Scientist: The target is a bacterial response regulator receiver: MNKEVLAAVSDMIFAAKINGAATQAEVNVTFVKSLEKLIERATNLTPKLIILDLNNPRFDSITAIKELKSNQALCAIPIVGFLSHVQVELRRQAQEIGCDVTIPRSQFNTNLVDILSGQYPSQKTK

The starting minibinder has 63 residues: SEEEFKKIAKELIRRFAEKNDIEITEEEVEEEVRKLRRYFENENGDASEESVVKLKKIFFPFQ

A model of the two together, with the target as the first chain:
């Protein structure tokens, strides 16, 4: 069973919380800080899930989604992006280019164990 | 103490980064310490020894 999760997040407190929740979800999380490392790790680990902080000021998440979805070896990996709920245009852009799940940062934080386990909050109803 | 909080926070950040193969510069460590201070700064003095205990549990909950 694939237990590998790959995450690009903006701060260490949040990374630590993800790592703690990973134990409960029985997954292994690998963290990256650059697009180059994201693609390298995704290729080597073949993770079941990629998590992106869409508000990360030092990581171009839009380009990352495009590159992941255009790579035939990687395009099937689900991408969960989280962001501030007020960035409606960014959310729409991410969805258009292929981000599989977009959720508010607060909802991501509340549902972290479930998300790491592959159970995403509903996207179809409000 | 403030200086003790900073020393512990830096150590925890470096250990977490090293354990998880996260490249981090000393300037980035300083920025993460500032974020940690804001995270624990509430009204009325929660920034000291209780914050250190909570900080350790966040980064290394199994130790």

What does the site look like?

Colleague: Every structure and outcome here is computed, by comparing predicted interfaces, and none is measured. The target offers a hydrophobic patch of Met12, Ile13, Ala15, Ala16 and Phe31, which the binder covers with Phe16, Ile22, Leu36, Tyr39 and Phe59, drawn from three helices and a loop. Around it lie the target's polar Ser10, Asp11, Lys17, Asn19, Lys33 and Arg58. Each design is compared with the best so far, the template.

Scientist: Does E28T+E32K+K35T bind more tightly than the starting template?

Colleague: No, it is predicted to bind far less tightly. All three positions lie in binder helix 2, where Glu28 forms a salt bridge with target Lys33, and Glu32 and Lys35 hydrogen-bond to the target backbone at Met12 and Ser10, respectively. The design has no reliable placement, perhaps because threonine is too short and lysine cannot replace a hydrogen-bond acceptor.

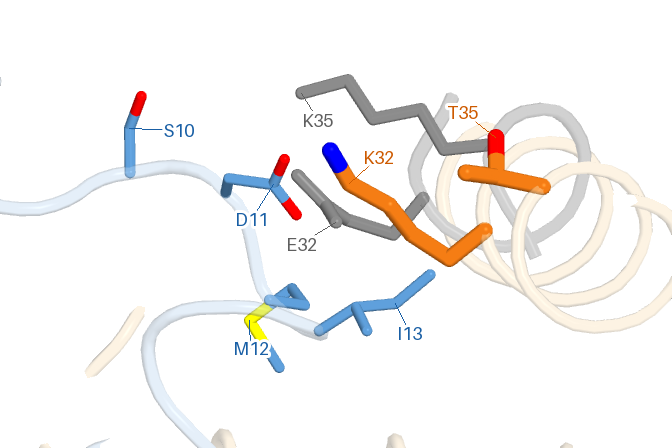
E32K and K35T beside target Ser10, Asp11 and Met12, with old side chains gray, new ones orange and target residues blue. In every panel, a dashed line is a polar contact in that particular model; the text goes by what most predictions agree on, which may be fewer bonds.

Scientist: Is the effect of E28I+E32G+I58M on affinity positive, negative or null?

Colleague: Strongly negative in the prediction. Isoleucine cannot pair with target Lys33, and glycine has no side chain to reach target Met12. Binder Ile58, in helix 3, only grazes target Ile13 and Ala16. No dependable complex emerges to show what methionine does there.

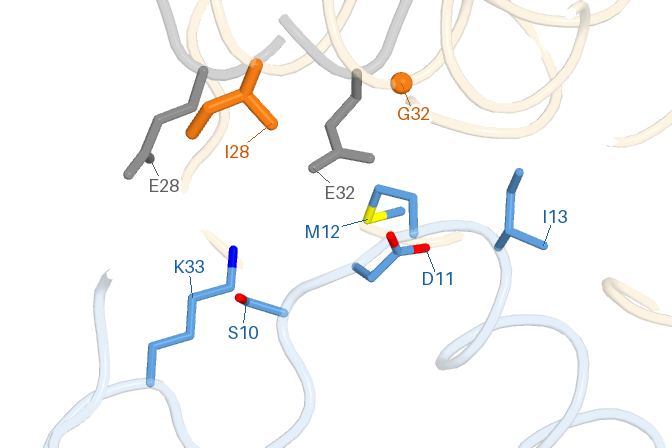
E32G and E28I near target Met12 and Lys33.

Scientist: Gain, loss or no change from F16Q+Y39F?

Colleague: A large predicted loss. Binder Phe16, in helix 1, lies against target Met12, Ala15, Ala16 and Asn19, a mostly nonpolar surface that probably suits glutamine poorly. Y39F, in helix 2, also removes the hydroxyl that bonds to target Lys17. The new binding position is uncertain, and the two effects cannot be separated.

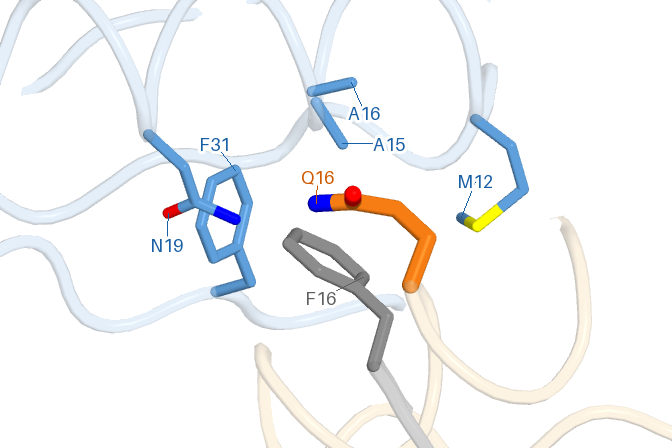
F16Q among target Met12, Ala15, Ala16 and Asn19.

Scientist: Does I13Y+E28V tighten binding?

Colleague: No, modelled binding is far weaker. The binder's Ile13, in helix 1, just brushes target Met12, and a bulky tyrosine may not fit there. Valine meanwhile gives up the salt bridge to target Lys33. Without a trustworthy placement, both explanations remain inferences.

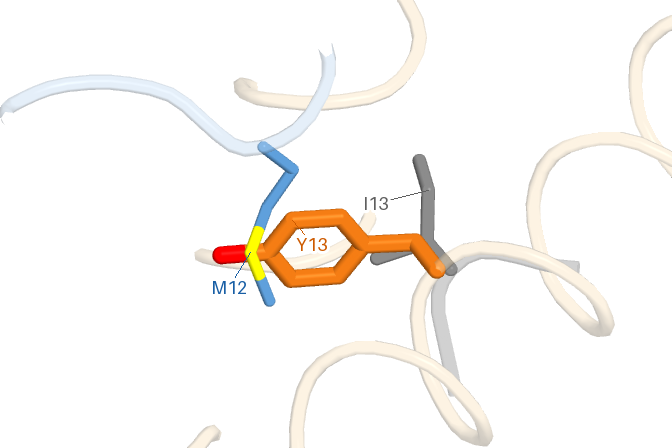
I13Y near target Met12, with the variant laid onto the template's pose.

Scientist: What is the effect of F59H+F62V on affinity?

Colleague: It is computed to be strongly negative. Binder Phe59, in helix 3, covers target Met12 and Ala16, while Phe62, in the final loop, has no lasting contact. The design finds no clear position, plausibly because histidine is too polar for that patch, though valine could contribute.

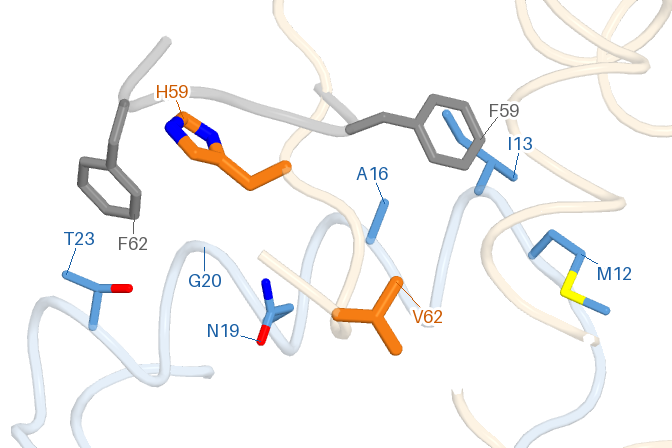
F59H and F62V with target Met12, Ala16 and Thr23.

Scientist: Gain, loss or no change from A17F+Y39I?

Colleague: A large loss is predicted. Binder Ala17, in helix 1, only skims target Met12 and may lack room for a ring. Isoleucine has neither the reach nor the hydroxyl of binder Tyr39, which lies across target Ile13 and Lys17. How this design would dock is unresolved.

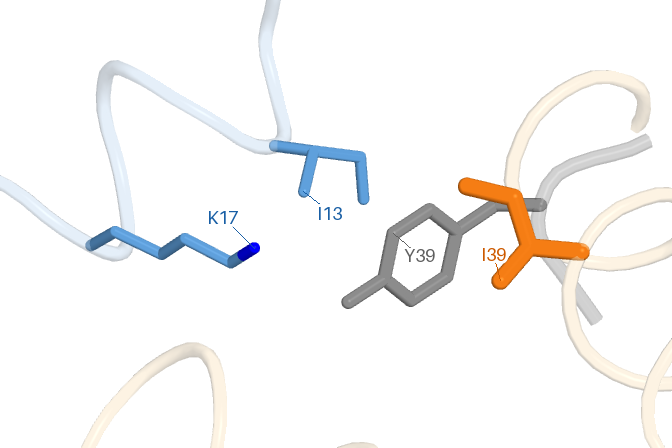
Y39I beside target Ile13 and Lys17.

Scientist: Does F16N+Y39A hold the target more tightly than the template?

Colleague: No, far less tightly, by prediction. The binder loses one aromatic ring over target Met12 and Ala16 and another over target Ile13. No convincing complex forms, presumably because the small replacements leave much of that hydrophobic surface uncovered.

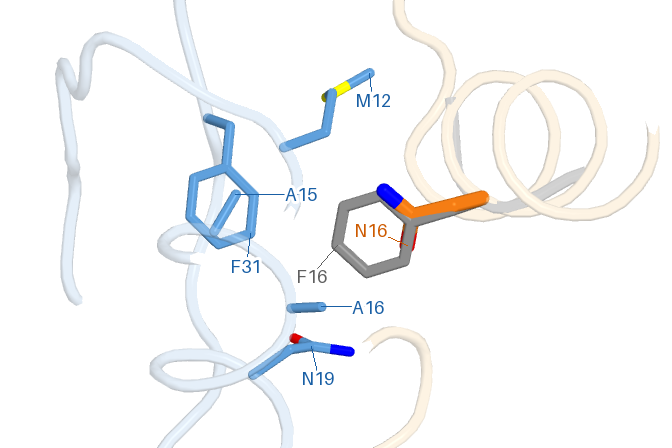
F16N laid onto the template's pose, near target Met12, Ala15, Ala16 and Asn19.

Scientist: Is I24L+G45A positive, negative or null?

Colleague: Null: expected affinity is about the same. Binder Ile24, in a loop, scarcely reaches target Met12 and Lys33, whereas leucine settles against Met12. Binder loop position 45 has no steady contact either way. The added contact brings no clear benefit here, so the starting design remains the template.

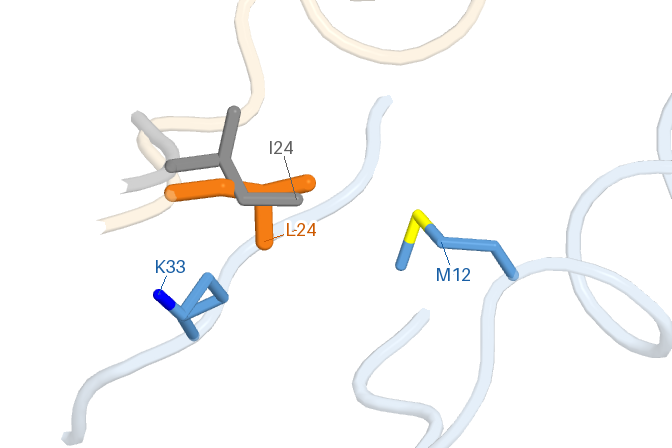
I24L near target Met12 and Lys33.

Scientist: Gain, loss or no change from I22V+F59A?

Colleague: A large computed loss. Binder Ile22 reaches from its loop to target Met12, Phe31 and Lys33, and binder Phe59 also covers that methionine. Shortening both probably opens the hydrophobic enclosure around it, although the design's placement is too uncertain to show this.

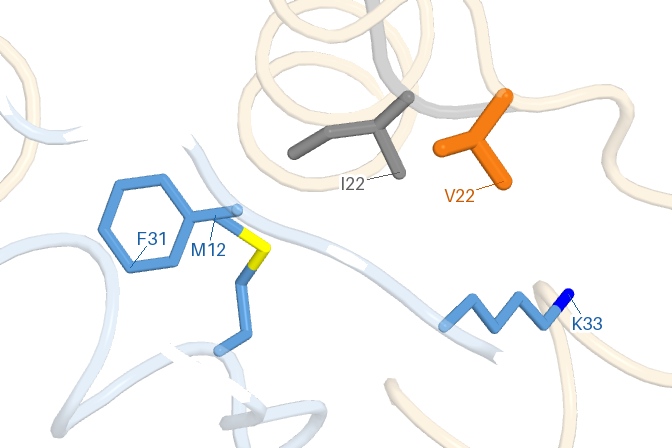
I22V among target Met12, Phe31 and Lys33.

Scientist: Does K35R+L36V bind more tightly than the template?

Colleague: Yes, it is predicted to, and it becomes the template. In helix 2, binder Lys35 bonds to the backbone of target Ser10, while arginine instead rests against target Asp11, whose negative charge may suit it. Binder Val36 keeps leucine's contact with target Ile13. Neither substitution can take the credit alone.

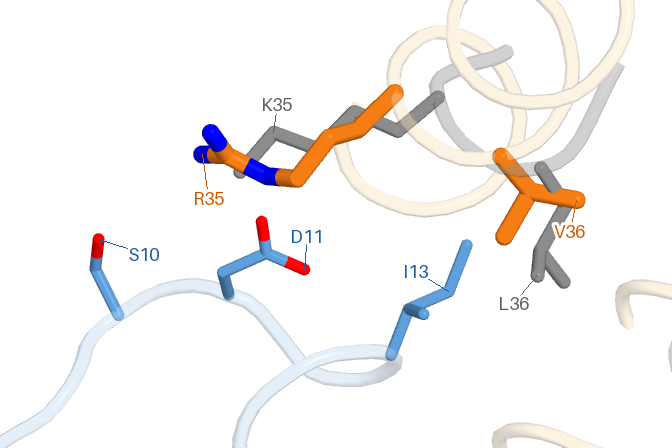
K35R and L36V beside target Ser10, Asp11 and Ile13.

Scientist: Is the effect of E28M+E32Q+F62D positive, negative or null?

Colleague: Negative for modelled affinity. Glutamine removes a negative charge close to target Asp11 and bonds to the target backbone at both Ser10 and Met12, and binder Asn20 gains a bond to target Asn19. But methionine loses the salt bridge to target Lys33, and aspartate loses the contact that Phe62 makes with target Thr23 in this template. Those losses seem to outweigh the gains.

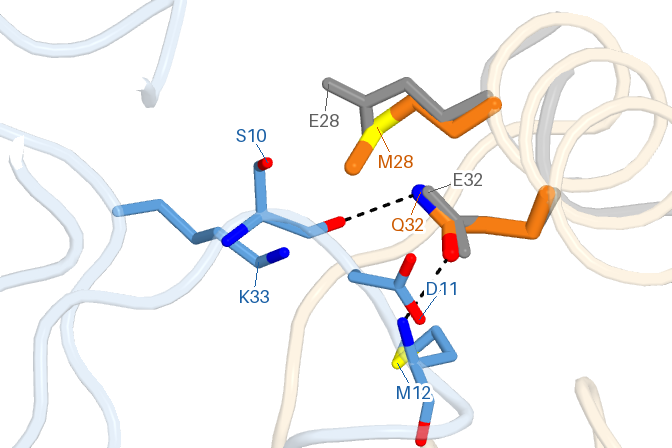
E32Q and E28M with target Ser10, Asp11, Met12 and Lys33.

Scientist: Gain, loss or no change from E32N+G45L?

Colleague: A predicted gain, and both enter the template. Asparagine keeps glutamate's packing and backbone hydrogen bond at target Met12 without putting a like charge beside target Asp11. Binder Ile13 now meets target Met12, and binder Arg35 bonds to the side chain and backbone of target Ser10. Relieved repulsion is a plausible cause, though binder Leu45, with no steady contact, could act indirectly.

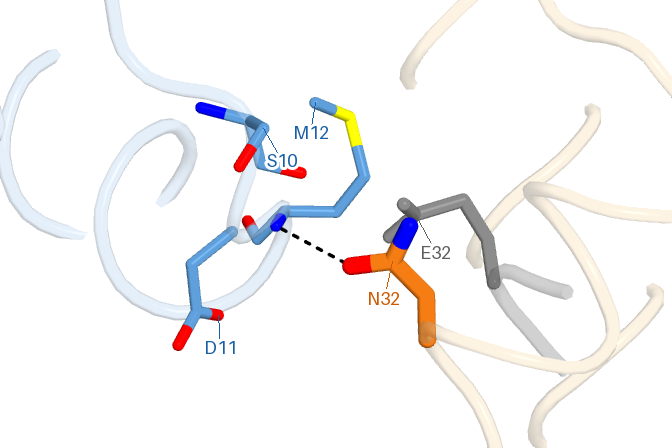
E32N beside target Ser10, Asp11 and Met12.

Scientist: Does E23D+K54E bind more tightly?

Colleague: No, about as tightly in the prediction, so the template stays. Binder loop residue 23 bonds to target Lys33 through its own backbone, which aspartate does too. Position 54, in binder helix 3, has no lasting contact with either charge. An extra bond from binder Asn32 to the backbone of target Ser10 makes no evident difference.

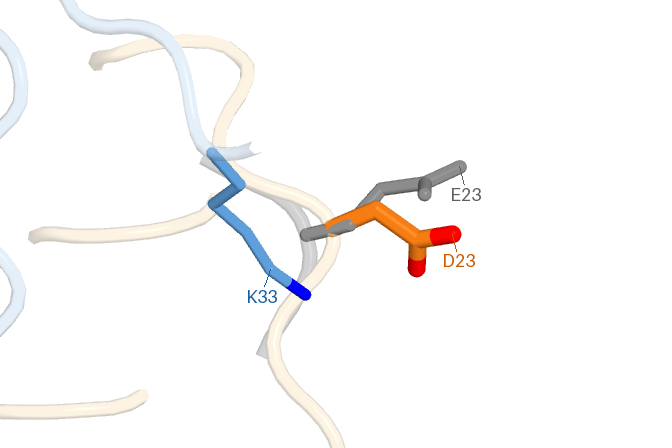
E23D beside target Lys33.

Scientist: What effect does K19Q+I24L+F40L have on affinity?

Colleague: A positive one, as computed, and all three join the template. Binder Leu24 again turns a glancing contact with target Met12 into packing, while positions 19 and 40, in binder helices 1 and 2, make no steady contact before or after. Binder Asn32 and Arg35 engage target Ser10 further, but binder Tyr39 lets go of target Lys17. Since I24L with G45A is neutral, the contacts don't fully explain this gain.

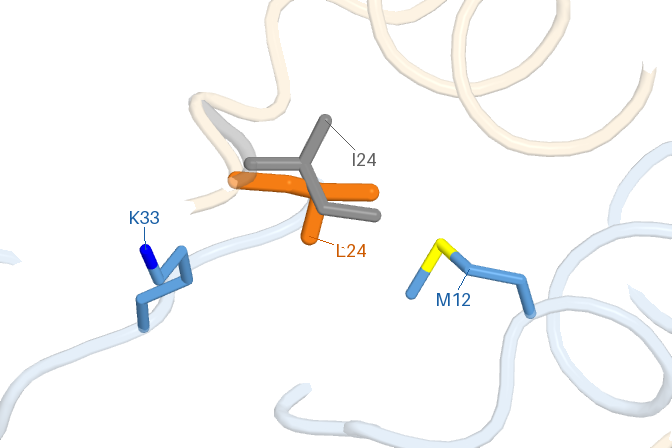
I24L with target Met12 and Lys33.

Scientist: Gain, loss or no change from F16V+E31Q+N32M?

Colleague: A large modelled loss. Valine removes the ring over the hydrophobic patch, glutamine cancels the salt bridge from binder Glu31 in helix 2 to target Arg58, and methionine cannot replace asparagine's bonds to the target backbone. Any of these might explain why no reliable arrangement appears.

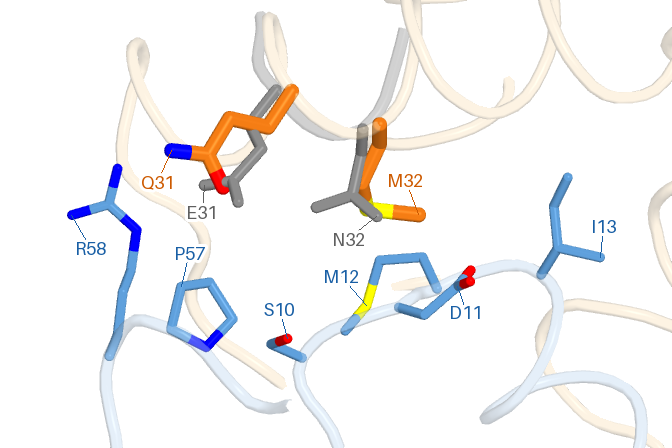
N32M and E31Q laid onto the template's pose, near target Ser10, Met12 and Arg58.

Scientist: Does N44G+D46L bind more tightly than the template?

Colleague: No, predicted binding is about equal, and neither is kept. These binder loop positions have no steady contact with the target before or after, which probably explains their tolerance.

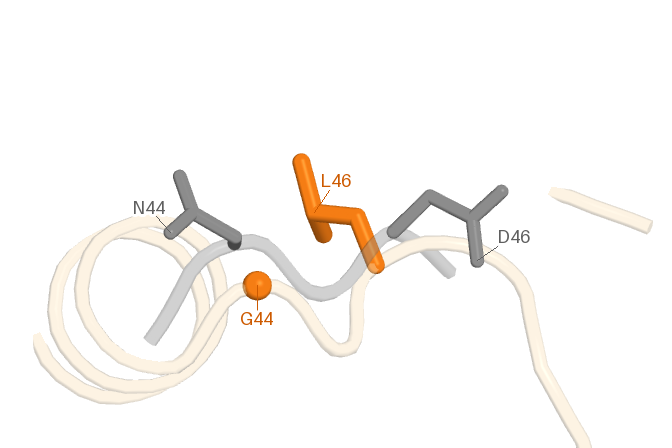
N44G and D46L, with no target residue close enough to be drawn.

Scientist: Is R35I+V36L+F62N positive, negative or null?

Colleague: Null for expected affinity, leaving the template unchanged. Binder Ile35 gives up arginine's bonds to target Ser10 but still touches target Asp11. Binder Leu36 stays on target Ile13, and Asn62 loses target Thr23. New packing, of binder Tyr39 on target Lys17 and binder Ile58 on target Ile13, may compensate.

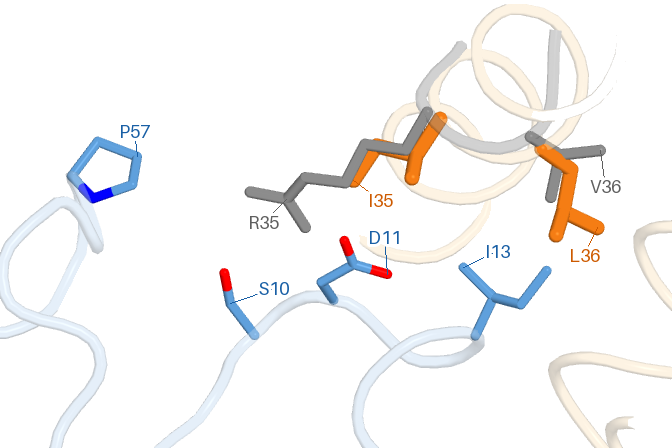
R35I and V36L near target Ser10, Asp11 and Ile13.

Scientist: Gain, loss or no change from N20H+R35K+F59Y?

Colleague: A predicted loss. In binder helix 1, histidine touches target Asn19 and Phe31 but lacks asparagine's hydrogen bond to the former. Lysine keeps the bond to the side chain of target Ser10 but loses the one to its backbone. Tyrosine preserves phenylalanine's packing and adds a bond to the backbone of target Ile13, while binder Leu24 slips off target Met12. The added bond apparently cannot offset the rest.

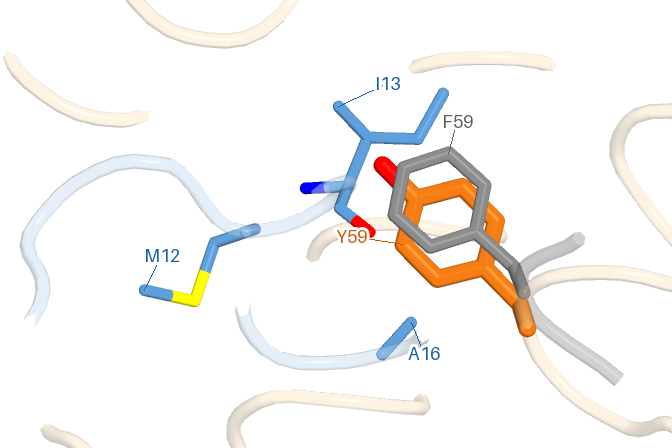
F59Y beside target Met12, Ile13 and Ala16.

Scientist: Does E28R+F59Y bind more tightly?

Colleague: No, it is expected to bind far less tightly. Binder Glu28 pairs with target Lys33 and lies against target Arg58, so arginine would bring a positive charge to two others. That repulsion is the likelier reason no dependable complex forms, since binder Tyr59 still sits on the hydrophobic patch in the previous design, but neither substitution appears alone.

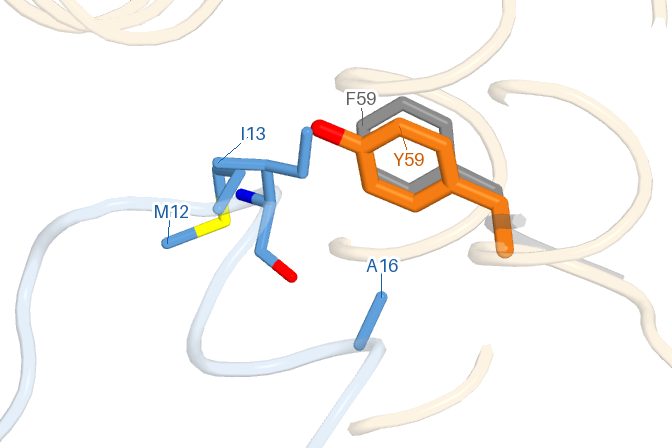
F59Y with target Met12, Ile13 and Ala16.

Scientist: Which design is best overall?

Colleague: The one carrying K19Q+I24L+E32N+K35R+L36V+F40L+G45L, with a confidently modelled interface and far better predicted binding than the start: SEEEFKKIAKELIRRFAEQNDIELTEEEVEENVRRVRRYLENENLDASEESVVKLKKIFFPFQ

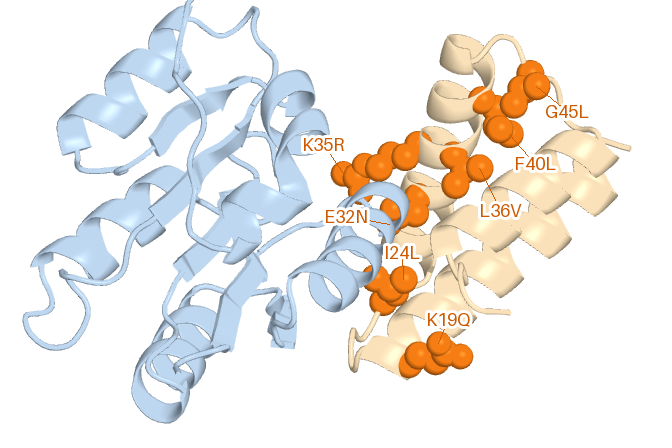
The whole final complex, with the target pale blue, the binder pale orange and side chains that differ from the start as orange spheres.

Scientist: So what does this target want from a binder?

Colleague: The predictions favor a hydrophobic enclosure for target Met12 and its neighbours, built from binder Phe16, Ile22 and Phe59 and supported by Ile13 and Leu24. Target Ile13 is covered by binder Tyr39 and a valine or leucine at 36.

At the rim, they favor acidic binder residues facing the target's positive charges: Glu28 toward target Lys33, and Glu27 and Glu31 toward target Arg58. Binder position 32 appears best served by a neutral amide, asparagine, that bonds to the target backbone without repelling target Asp11. Binder Asn20 and Arg35 add hydrogen bonds, though a design with isoleucine at 35 holds level.

Because the substitutions come in groups, individual roles are inferred. Still, the predictions argue against smaller or more polar residues at binder positions 16, 22 and 59, bulky rings at 13 and 17, replacing Tyr39, losing the negative charge at 28, and side chains at 32 that cannot keep the bond to the target backbone.